Interviewer: What surface does this binder cover?

Designer: A stretch of strands and neighbouring loops on a cyclophilin-like domain-containing protein from Brachyspira. The 65-residue minibinder meets it with its first helix and three strands. All the structures and outcomes we discuss are computed predictions, with no measurement behind them.

Interviewer: The target sequence is: MKKISIIMFFIFFSLCNAQENTKIKITVNNQVLEGVIYDTELSKEIMNIFPITVSMVGYGSREYYGSIEYRPKNITKGQLNFQNGDITYCARNNSLAIFYSQSSNPNLTMEVIPIGKVTSDLSIFHDLYNNGERIADITFSLY

The starting binder is: MEVKELRAIIHEKLVKMYPGSDVFQDLFKDEDGDPILKAYITKPVDGEITEKQLEFNLTKILEAL

Backbone model:
Amino acid sequence: MKKISIIMFFIFFSLCNAQENTKIKITVNNQVLEGVIYDTELSKEIMNIFPITVSMVGYGSREYYGSIEYRPKNITKGQLNFQNGDITYCARNNSLAIFYSQSSNPNLTMEVIPIGKVTSDLSIFHDLYNNGERIADITFSLY
Amino acid sequence: MEVKELRAIIHEKLVKMYPGSDVFQDLFKDEDGDPILKAYITKPVDGEITEKQLEFNLTKILEAL
């Protein structure tokens, strides 16, 4: 009985602390990708400006990034690493990024704050970069 | 030439000029409404991150071309 109650408490506590992600569309060259935005104050603040199109530059065979005009207020601690598919905000250069590959330069020198994730296939970003398409207009929108 | 194309050209040139460094850009407008490109050139050296900053007024560069 005590063991079962403790286990149910941990399960209940985990469910009570679960945050709800918001499903989004990411449009790149007429191709619609799926993604999510996390349920954090920063992530919701940025999602409030959707739909937006960000003129992004491909960099390092790892990311496309670009500055936004809106300056978020809810800045939190960042990190110098990423996972493939991460959608991030960088406060230093007021930018959004999509990371699509760790293969060439996995360590960052400027902190990023994860705000979401691309949940569908990332091959479009590999194709853009490998084809020399250094500029990509990437649209973030709600369904 | 558009501002966003010049931005990409400068980014690529700085990447080639500073091998072993990361090159990041911020694009914003100054008080006159001119697009300013601020570049951060960062490199880890002995566990510390060193940084150099450059600024380009993209309107003035386009006017000089």
């Amino acid at each position: 009985m005590k063991k079962i109650s403790i286990i149910m408490f941990f399960i209940f506590f985990s469910l009570c602390n679960a945050q709800e992600n918001t499903k989004i569309k990411i449009t790149v060259n007429n191709q619609v990708l799926e993604g999510v935005i996390y349920d954090t104050e920063l992530s919701k603040e940025i999602m409030n400006i959707f739909p937006i199109t960000v003129s992004m530059v491909g960099y390092g065979s790892r990311e496309y990034y670009g500055s936004i005009e809106y300056r978020p207020k809810n800045i939190t601690k960042g990190q110098l690493n990423f996972q493939n598919g991460d959608i991030t905000y960088c406060a230093r250069n007021n930018s959004l990024a999509i990371f699509y590959s760790q293969s060439s330069n996995p360590n960052l020198t400027m902190e990023v704050i994860p705000i979401g994730k691309v949940t569908s296939d990332l091959s479009i970003f590999h194709d853009l970069y490998n084809n020399g398409e250094r500029i990509a207009d990437i649209t973030f929108s709600l369904y | 030439m558009e501002v966003k194309e010049l931005r990409a050209i400068i980014h690529e040139k700085l990447v080639k000029m500073y091998p072993g460094s990361d090159v990041f850009q911020d694009l914003f407008k100054d008080e006159d409404g001119d697009p300013i490109l601020k570049a951060y050139i960062t490199k880890p050296v002995d566990g510390e991150i060193t940084e150099k900053q450059l600024e380009f007024n993209l309107t003035k560069i386009l006017e000089a071309l």

That is our first working design. Phenylalanine in place of its Gln25 would impair recognition of the target. True?

Designer: Not true; predicted recognition stays steady. This first-strand position hydrogen-bonds to target Tyr65 and Asn93 through its backbone, which works with either side chain. Glutamine stays.

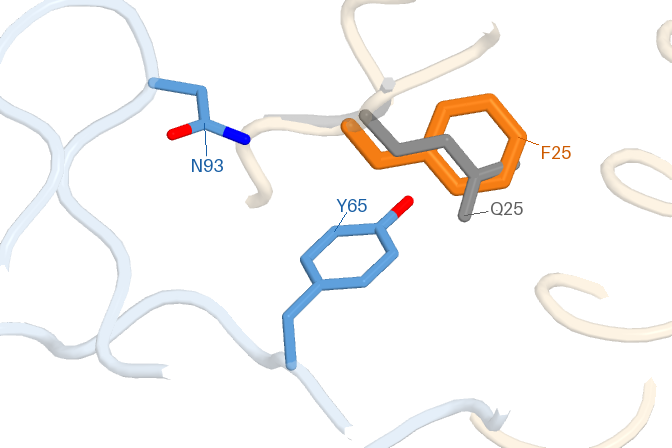
Phenylalanine in place of Gln25 near target Tyr65 and Asn93, with the old side chain gray, the new orange and target residues blue. Only one of the repeated predictions is pictured each time, with dashes for its possible hydrogen bonds; only those that persist from model to model count as bonds in the text.

Interviewer: Is glutamate in place of Ile49 a gain, a loss or neutral for binding?

Designer: A predicted loss. Ile49, on the third strand, rests against target Thr109, and the variant cannot be placed reliably. A charge probably suits that packing poorly.

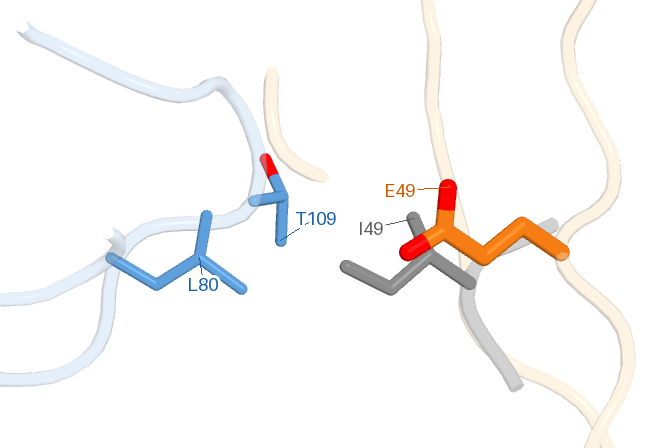
Glutamate in place of Ile49, near target Leu80 and Thr109.

Interviewer: Could tyrosine in place of His11 give a tighter hold?

Designer: No, a looser hold is expected. This helix histidine nestles against target Val57, Tyr59 and Tyr65, hydrogen-bonding to the last. Tyrosine may be too large there, though the variant's placement is uncertain.

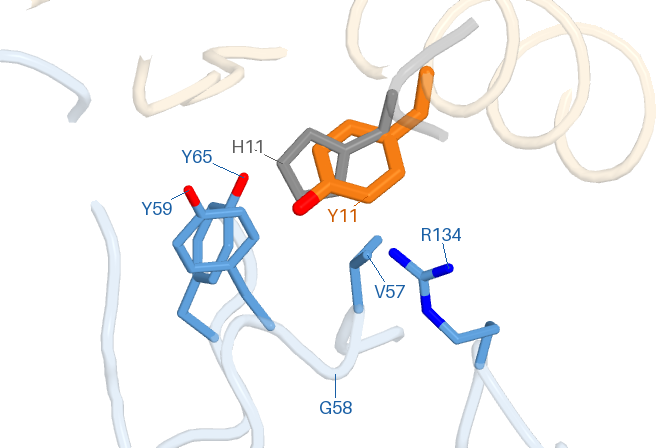
Tyrosine in place of His11, near target Val57, Tyr59 and Tyr65.

Interviewer: Glutamate in place of Asp26 would impair recognition. True?

Designer: Not true; predicted recognition improves. This first-strand residue trades a hydrogen bond with target Ser67 for a salt bridge with target Arg71, presumably through its longer reach, and still touches target Asn93. Although binder His11 loses contact with target Tyr65, this becomes the working design.

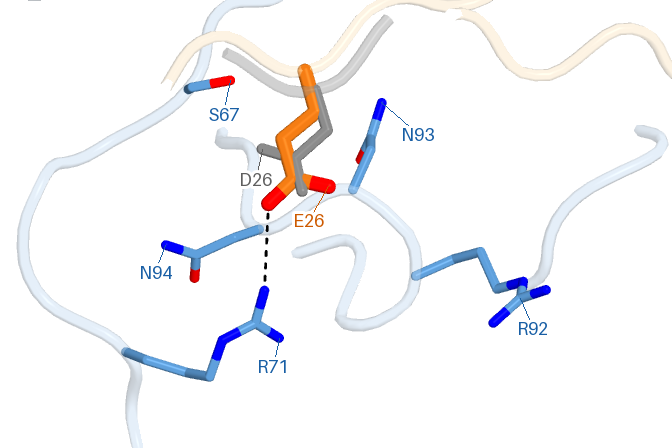
Glutamate in place of Asp26, near target Ser67, Arg71 and Asn93.

Interviewer: Gain, loss or neutral for arginine in place of Glu51?

Designer: A computed loss. Glu51, on the third strand, forms a salt bridge with target Arg92. Arginine still touches that residue but puts two positive charges together, which likely repel.

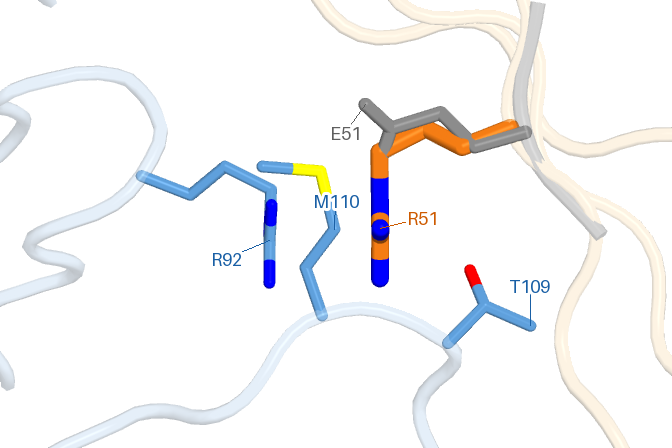
Arginine in place of Glu51, near target Arg92.

Interviewer: Could alanine in place of Gln25 tighten the hold?

Designer: Yes, the modelled hold is tighter. Alanine gives up packing against target Tyr65 but keeps both backbone bonds, while binder Arg7 and His11 gain hydrogen bonds to that tyrosine. The smaller side chain may let the helix settle. The mutation is carried forward.

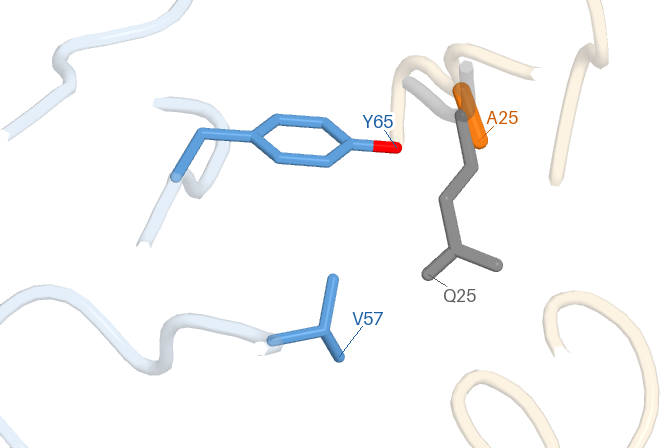
Alanine in place of Gln25, near target Val57 and Tyr65.

Interviewer: Alanine in place of Glu26 would impair recognition. True?

Designer: Not true; recognition is predicted to improve. The bridge to target Arg71 goes, as does binder Ala25's backbone bond to target Asn93. However, binder Phe28 joins Ala26 against that asparagine, and binder Lys29 pairs with target Glu69. These contacts may outweigh the losses. The working design now carries both alanines.

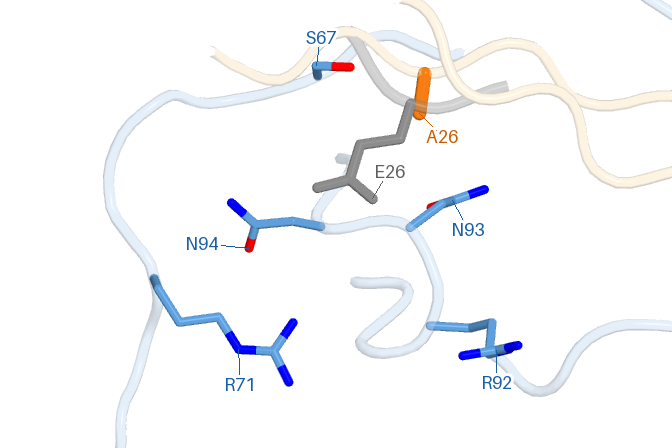
Alanine in place of Glu26, near target Arg71 and Asn93.

Interviewer: How would you label valine in place of Thr42: gain, loss or neutral?

Designer: A large predicted loss, with no dependable bound arrangement. Thr42, on the second strand, hydrogen-bonds to target Thr109. Valine is similar in size but lacks the hydroxyl, suggesting that this group matters.

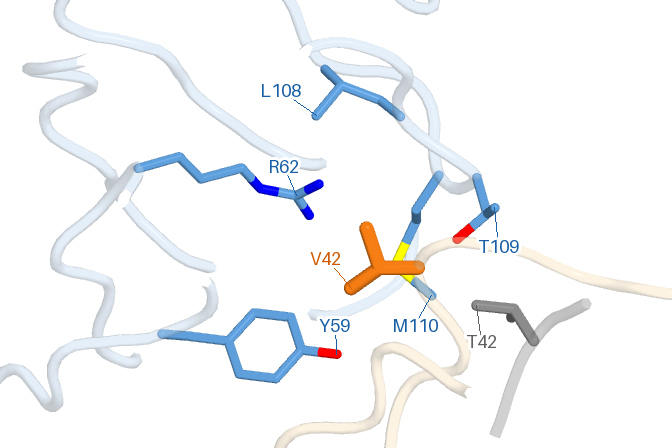
Valine in place of Thr42, overlaid on the working design's pose near target Thr109.

Interviewer: Could arginine in place of Asp22 give a tighter hold?

Designer: No, a far looser one is predicted. Asp22, on the first strand, pairs with target Arg62 and hydrogen-bonds to target Tyr59 and Thr109. Arginine bonds to target Asn105 and Asn107 instead, apparently too little to offset a positive charge beside target Arg62.

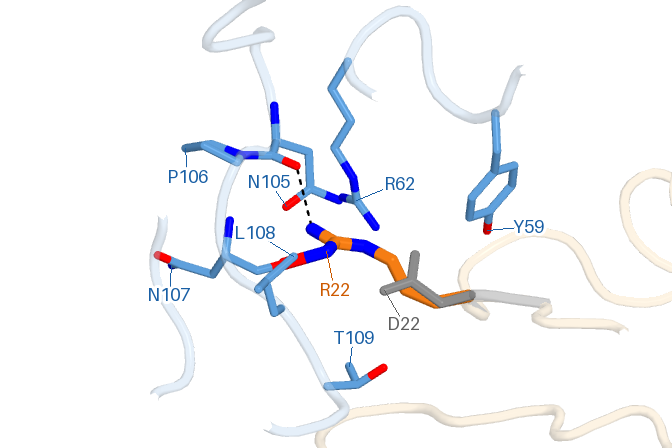
Arginine in place of Asp22, near target Tyr59, Arg62 and Asn105.

Interviewer: Proline in place of Phe24 would impair recognition. True?

Designer: True, predicted recognition suffers badly. This first-strand ring lies against target Tyr59, Tyr65 and Met110, while proline reaches only the methionine. Proline's constrained backbone may also distort the strand.

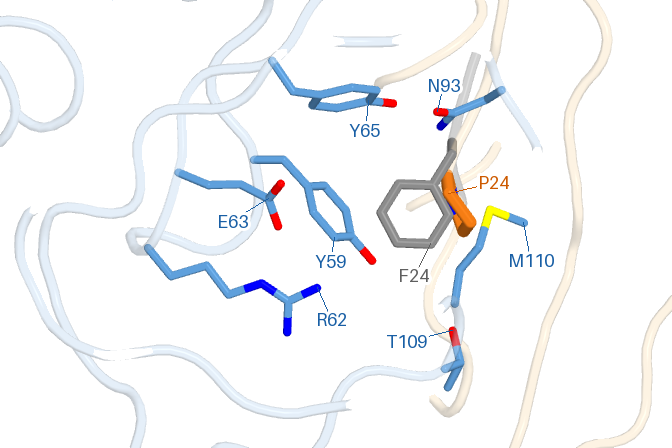
Proline in place of Phe24, near target Tyr59, Tyr65 and Met110.

Interviewer: Is leucine in place of Glu12 a gain, a loss or neutral?

Designer: Neutral, as modelled. This helix glutamate has no consistent partner, and leucine only grazes target Arg134. The working design is unchanged.

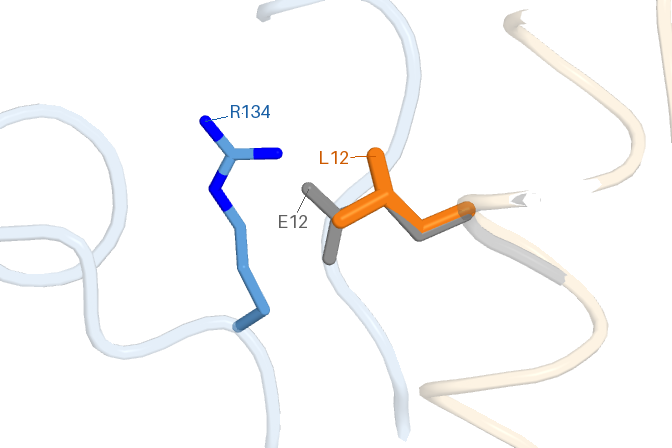
Leucine in place of Glu12, near target Arg134.

Interviewer: Could glutamate in place of Phe24 strengthen the hold?

Designer: No, the expected hold is looser. Glutamate still touches target Tyr65 and Met110 and adds a hydrogen bond to target Asn93. But it loses target Tyr59 and approaches target Glu63, where like charges probably repel.

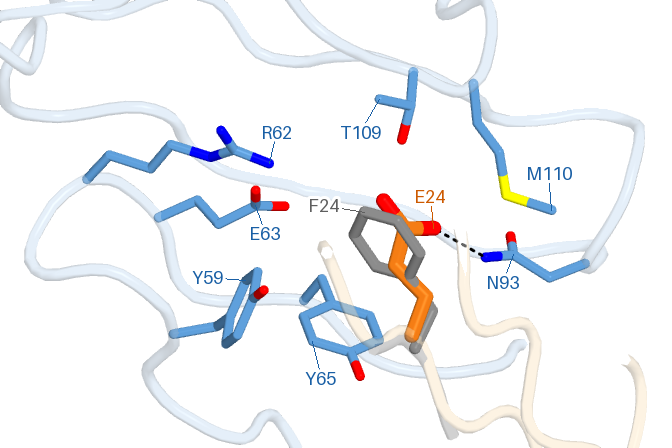
Glutamate in place of Phe24, near target Glu63, Tyr65 and Asn93.

Interviewer: Glutamine in place of Glu12 would impair recognition. True?

Designer: Not true; computed recognition is about the same. Like leucine, glutamine merely brushes target Arg134, suggesting a peripheral position. Glutamate stays.

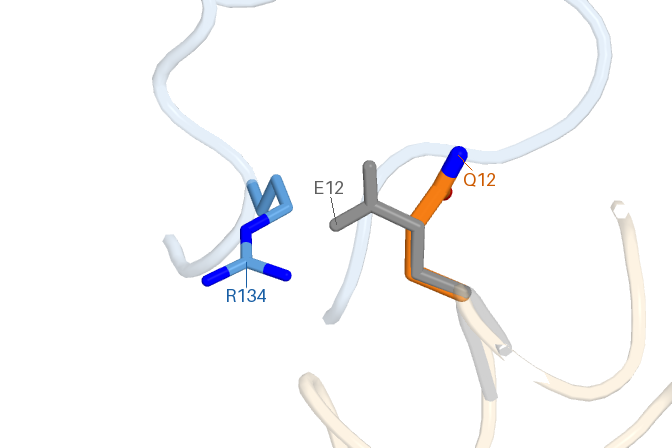
Glutamine in place of Glu12, near target Arg134.

Interviewer: Gain, loss or neutral for lysine in place of Ala25?

Designer: A large predicted loss. Alanine's backbone bonds to target Tyr65, whereas the lysine variant has no trustworthy placement. Phenylalanine matched glutamine earlier, so bulk alone seems an incomplete explanation, and charge may contribute.

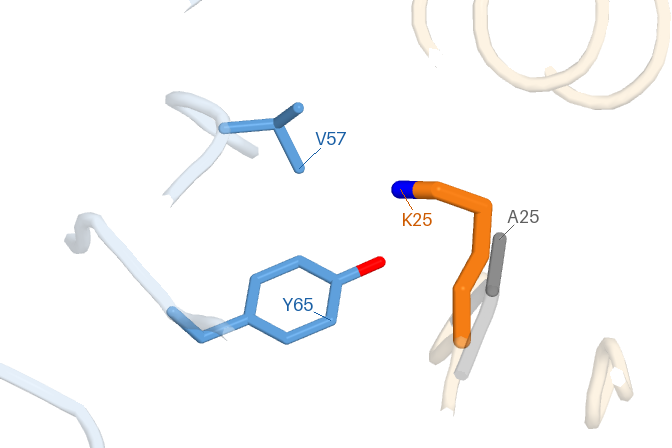
Lysine in place of Ala25, overlaid on the working design's pose near target Val57 and Tyr65.

Interviewer: Could leucine in place of Phe24 give a tighter hold?

Designer: No, the modelled hold is far looser. Leucine touches the same three target residues, so its contacts don't explain the drop, or why it fares worse than glutamate. The flat aromatic ring may simply fit best.

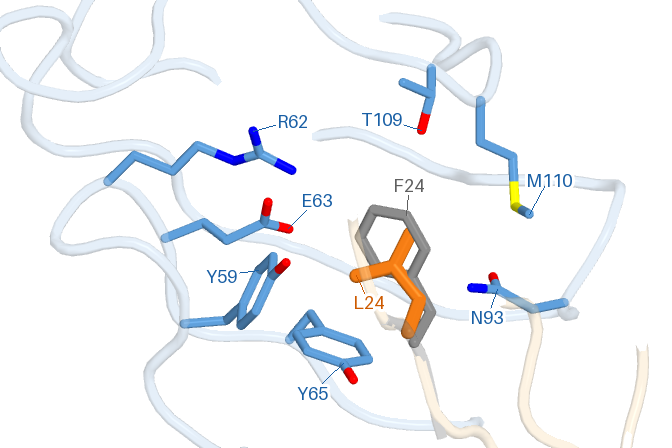
Leucine in place of Phe24, near target Tyr59, Tyr65 and Met110.

Interviewer: Tyrosine in place of Leu27 would impair recognition. True?

Designer: True, and severely in the prediction. This first-strand position keeps its backbone bond to target Ser67 and even adds packing there. Elsewhere, binder Lys29 loses target Glu69 and binder Ile49 loses target Leu80, so the larger ring may shift the binder.

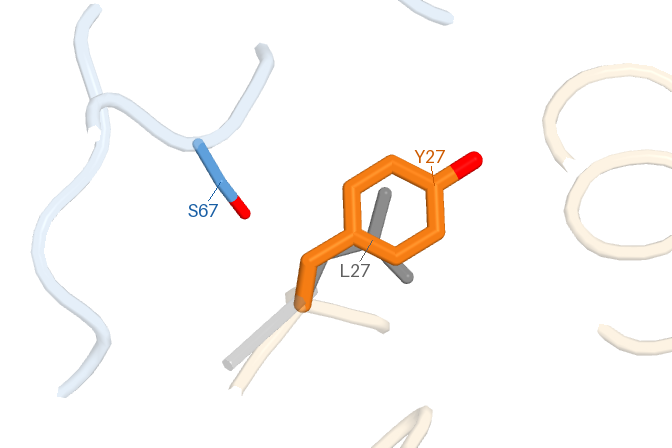
Tyrosine in place of Leu27, near target Ser67.

Interviewer: Which label fits glutamate in place of Lys4: gain, loss or neutral?

Designer: A large computed loss. This helix lysine touches target Ser55 and forms a salt bridge with target Asp137. Reversing its charge likely brings repulsion, though no convincing complex emerges to show it.

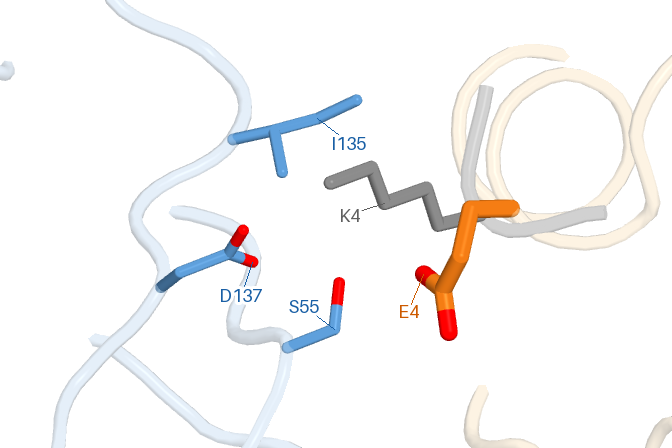
Glutamate in place of Lys4, overlaid on the working design's pose near target Ser55 and Asp137.

Interviewer: Could arginine in place of Ala25 tighten the hold?

Designer: No, a far looser hold is predicted. The variant's placement is too uncertain to say whether the backbone bond to target Tyr65 survives. As with lysine, a long, positive side chain seems poorly accommodated.

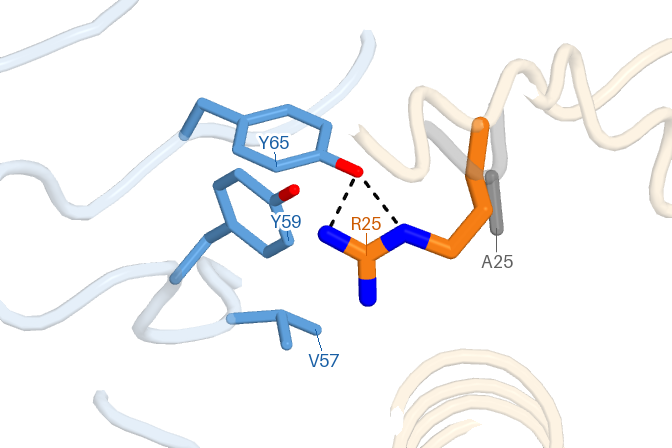
Arginine in place of Ala25, near target Val57, Tyr59 and Tyr65.

Interviewer: Which design comes out best overall?

Designer: The one with alanine in place of both Gln25 and Asp26. It is predicted to bind far better than the start, with a confidently modelled interface.

Its sequence is: MEVKELRAIIHEKLVKMYPGSDVFAALFKDEDGDPILKAYITKPVDGEITEKQLEFNLTKILEAL

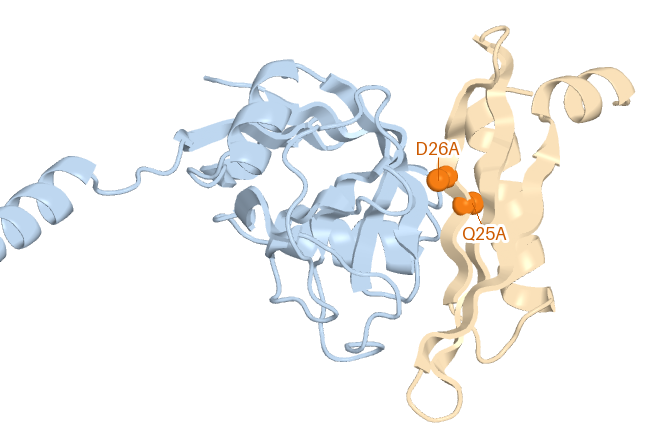
The final complex, with the target pale blue, the binder pale orange and the changed side chains, Ala25 and Ala26, as orange spheres.

Interviewer: What does this target want from a binder?

Designer: The predictions favor a strand whose backbone bonds to target Tyr59, Tyr65 and Ser67, with small alanines at binder positions 25 and 26 and an aromatic Phe24 against both target tyrosines and Met110. They favor complementary charges around it: binder Lys4, Asp22 and Glu51 facing target Asp137, Arg62 and Arg92, respectively. They also prefer binder His11 beside the tyrosines, and the hydroxyl of binder Thr42 and the nonpolar Ile49 beside target Thr109.

On the binder, they argue against reversing those three charges, putting lysine or arginine at 25, using tyrosine at 11 or 27, or giving up the ring at 24. Position 12 tolerates both replacements tried. An extra contact is no guarantee of better predicted binding: at position 26, alanine does better than a glutamate that makes a salt bridge.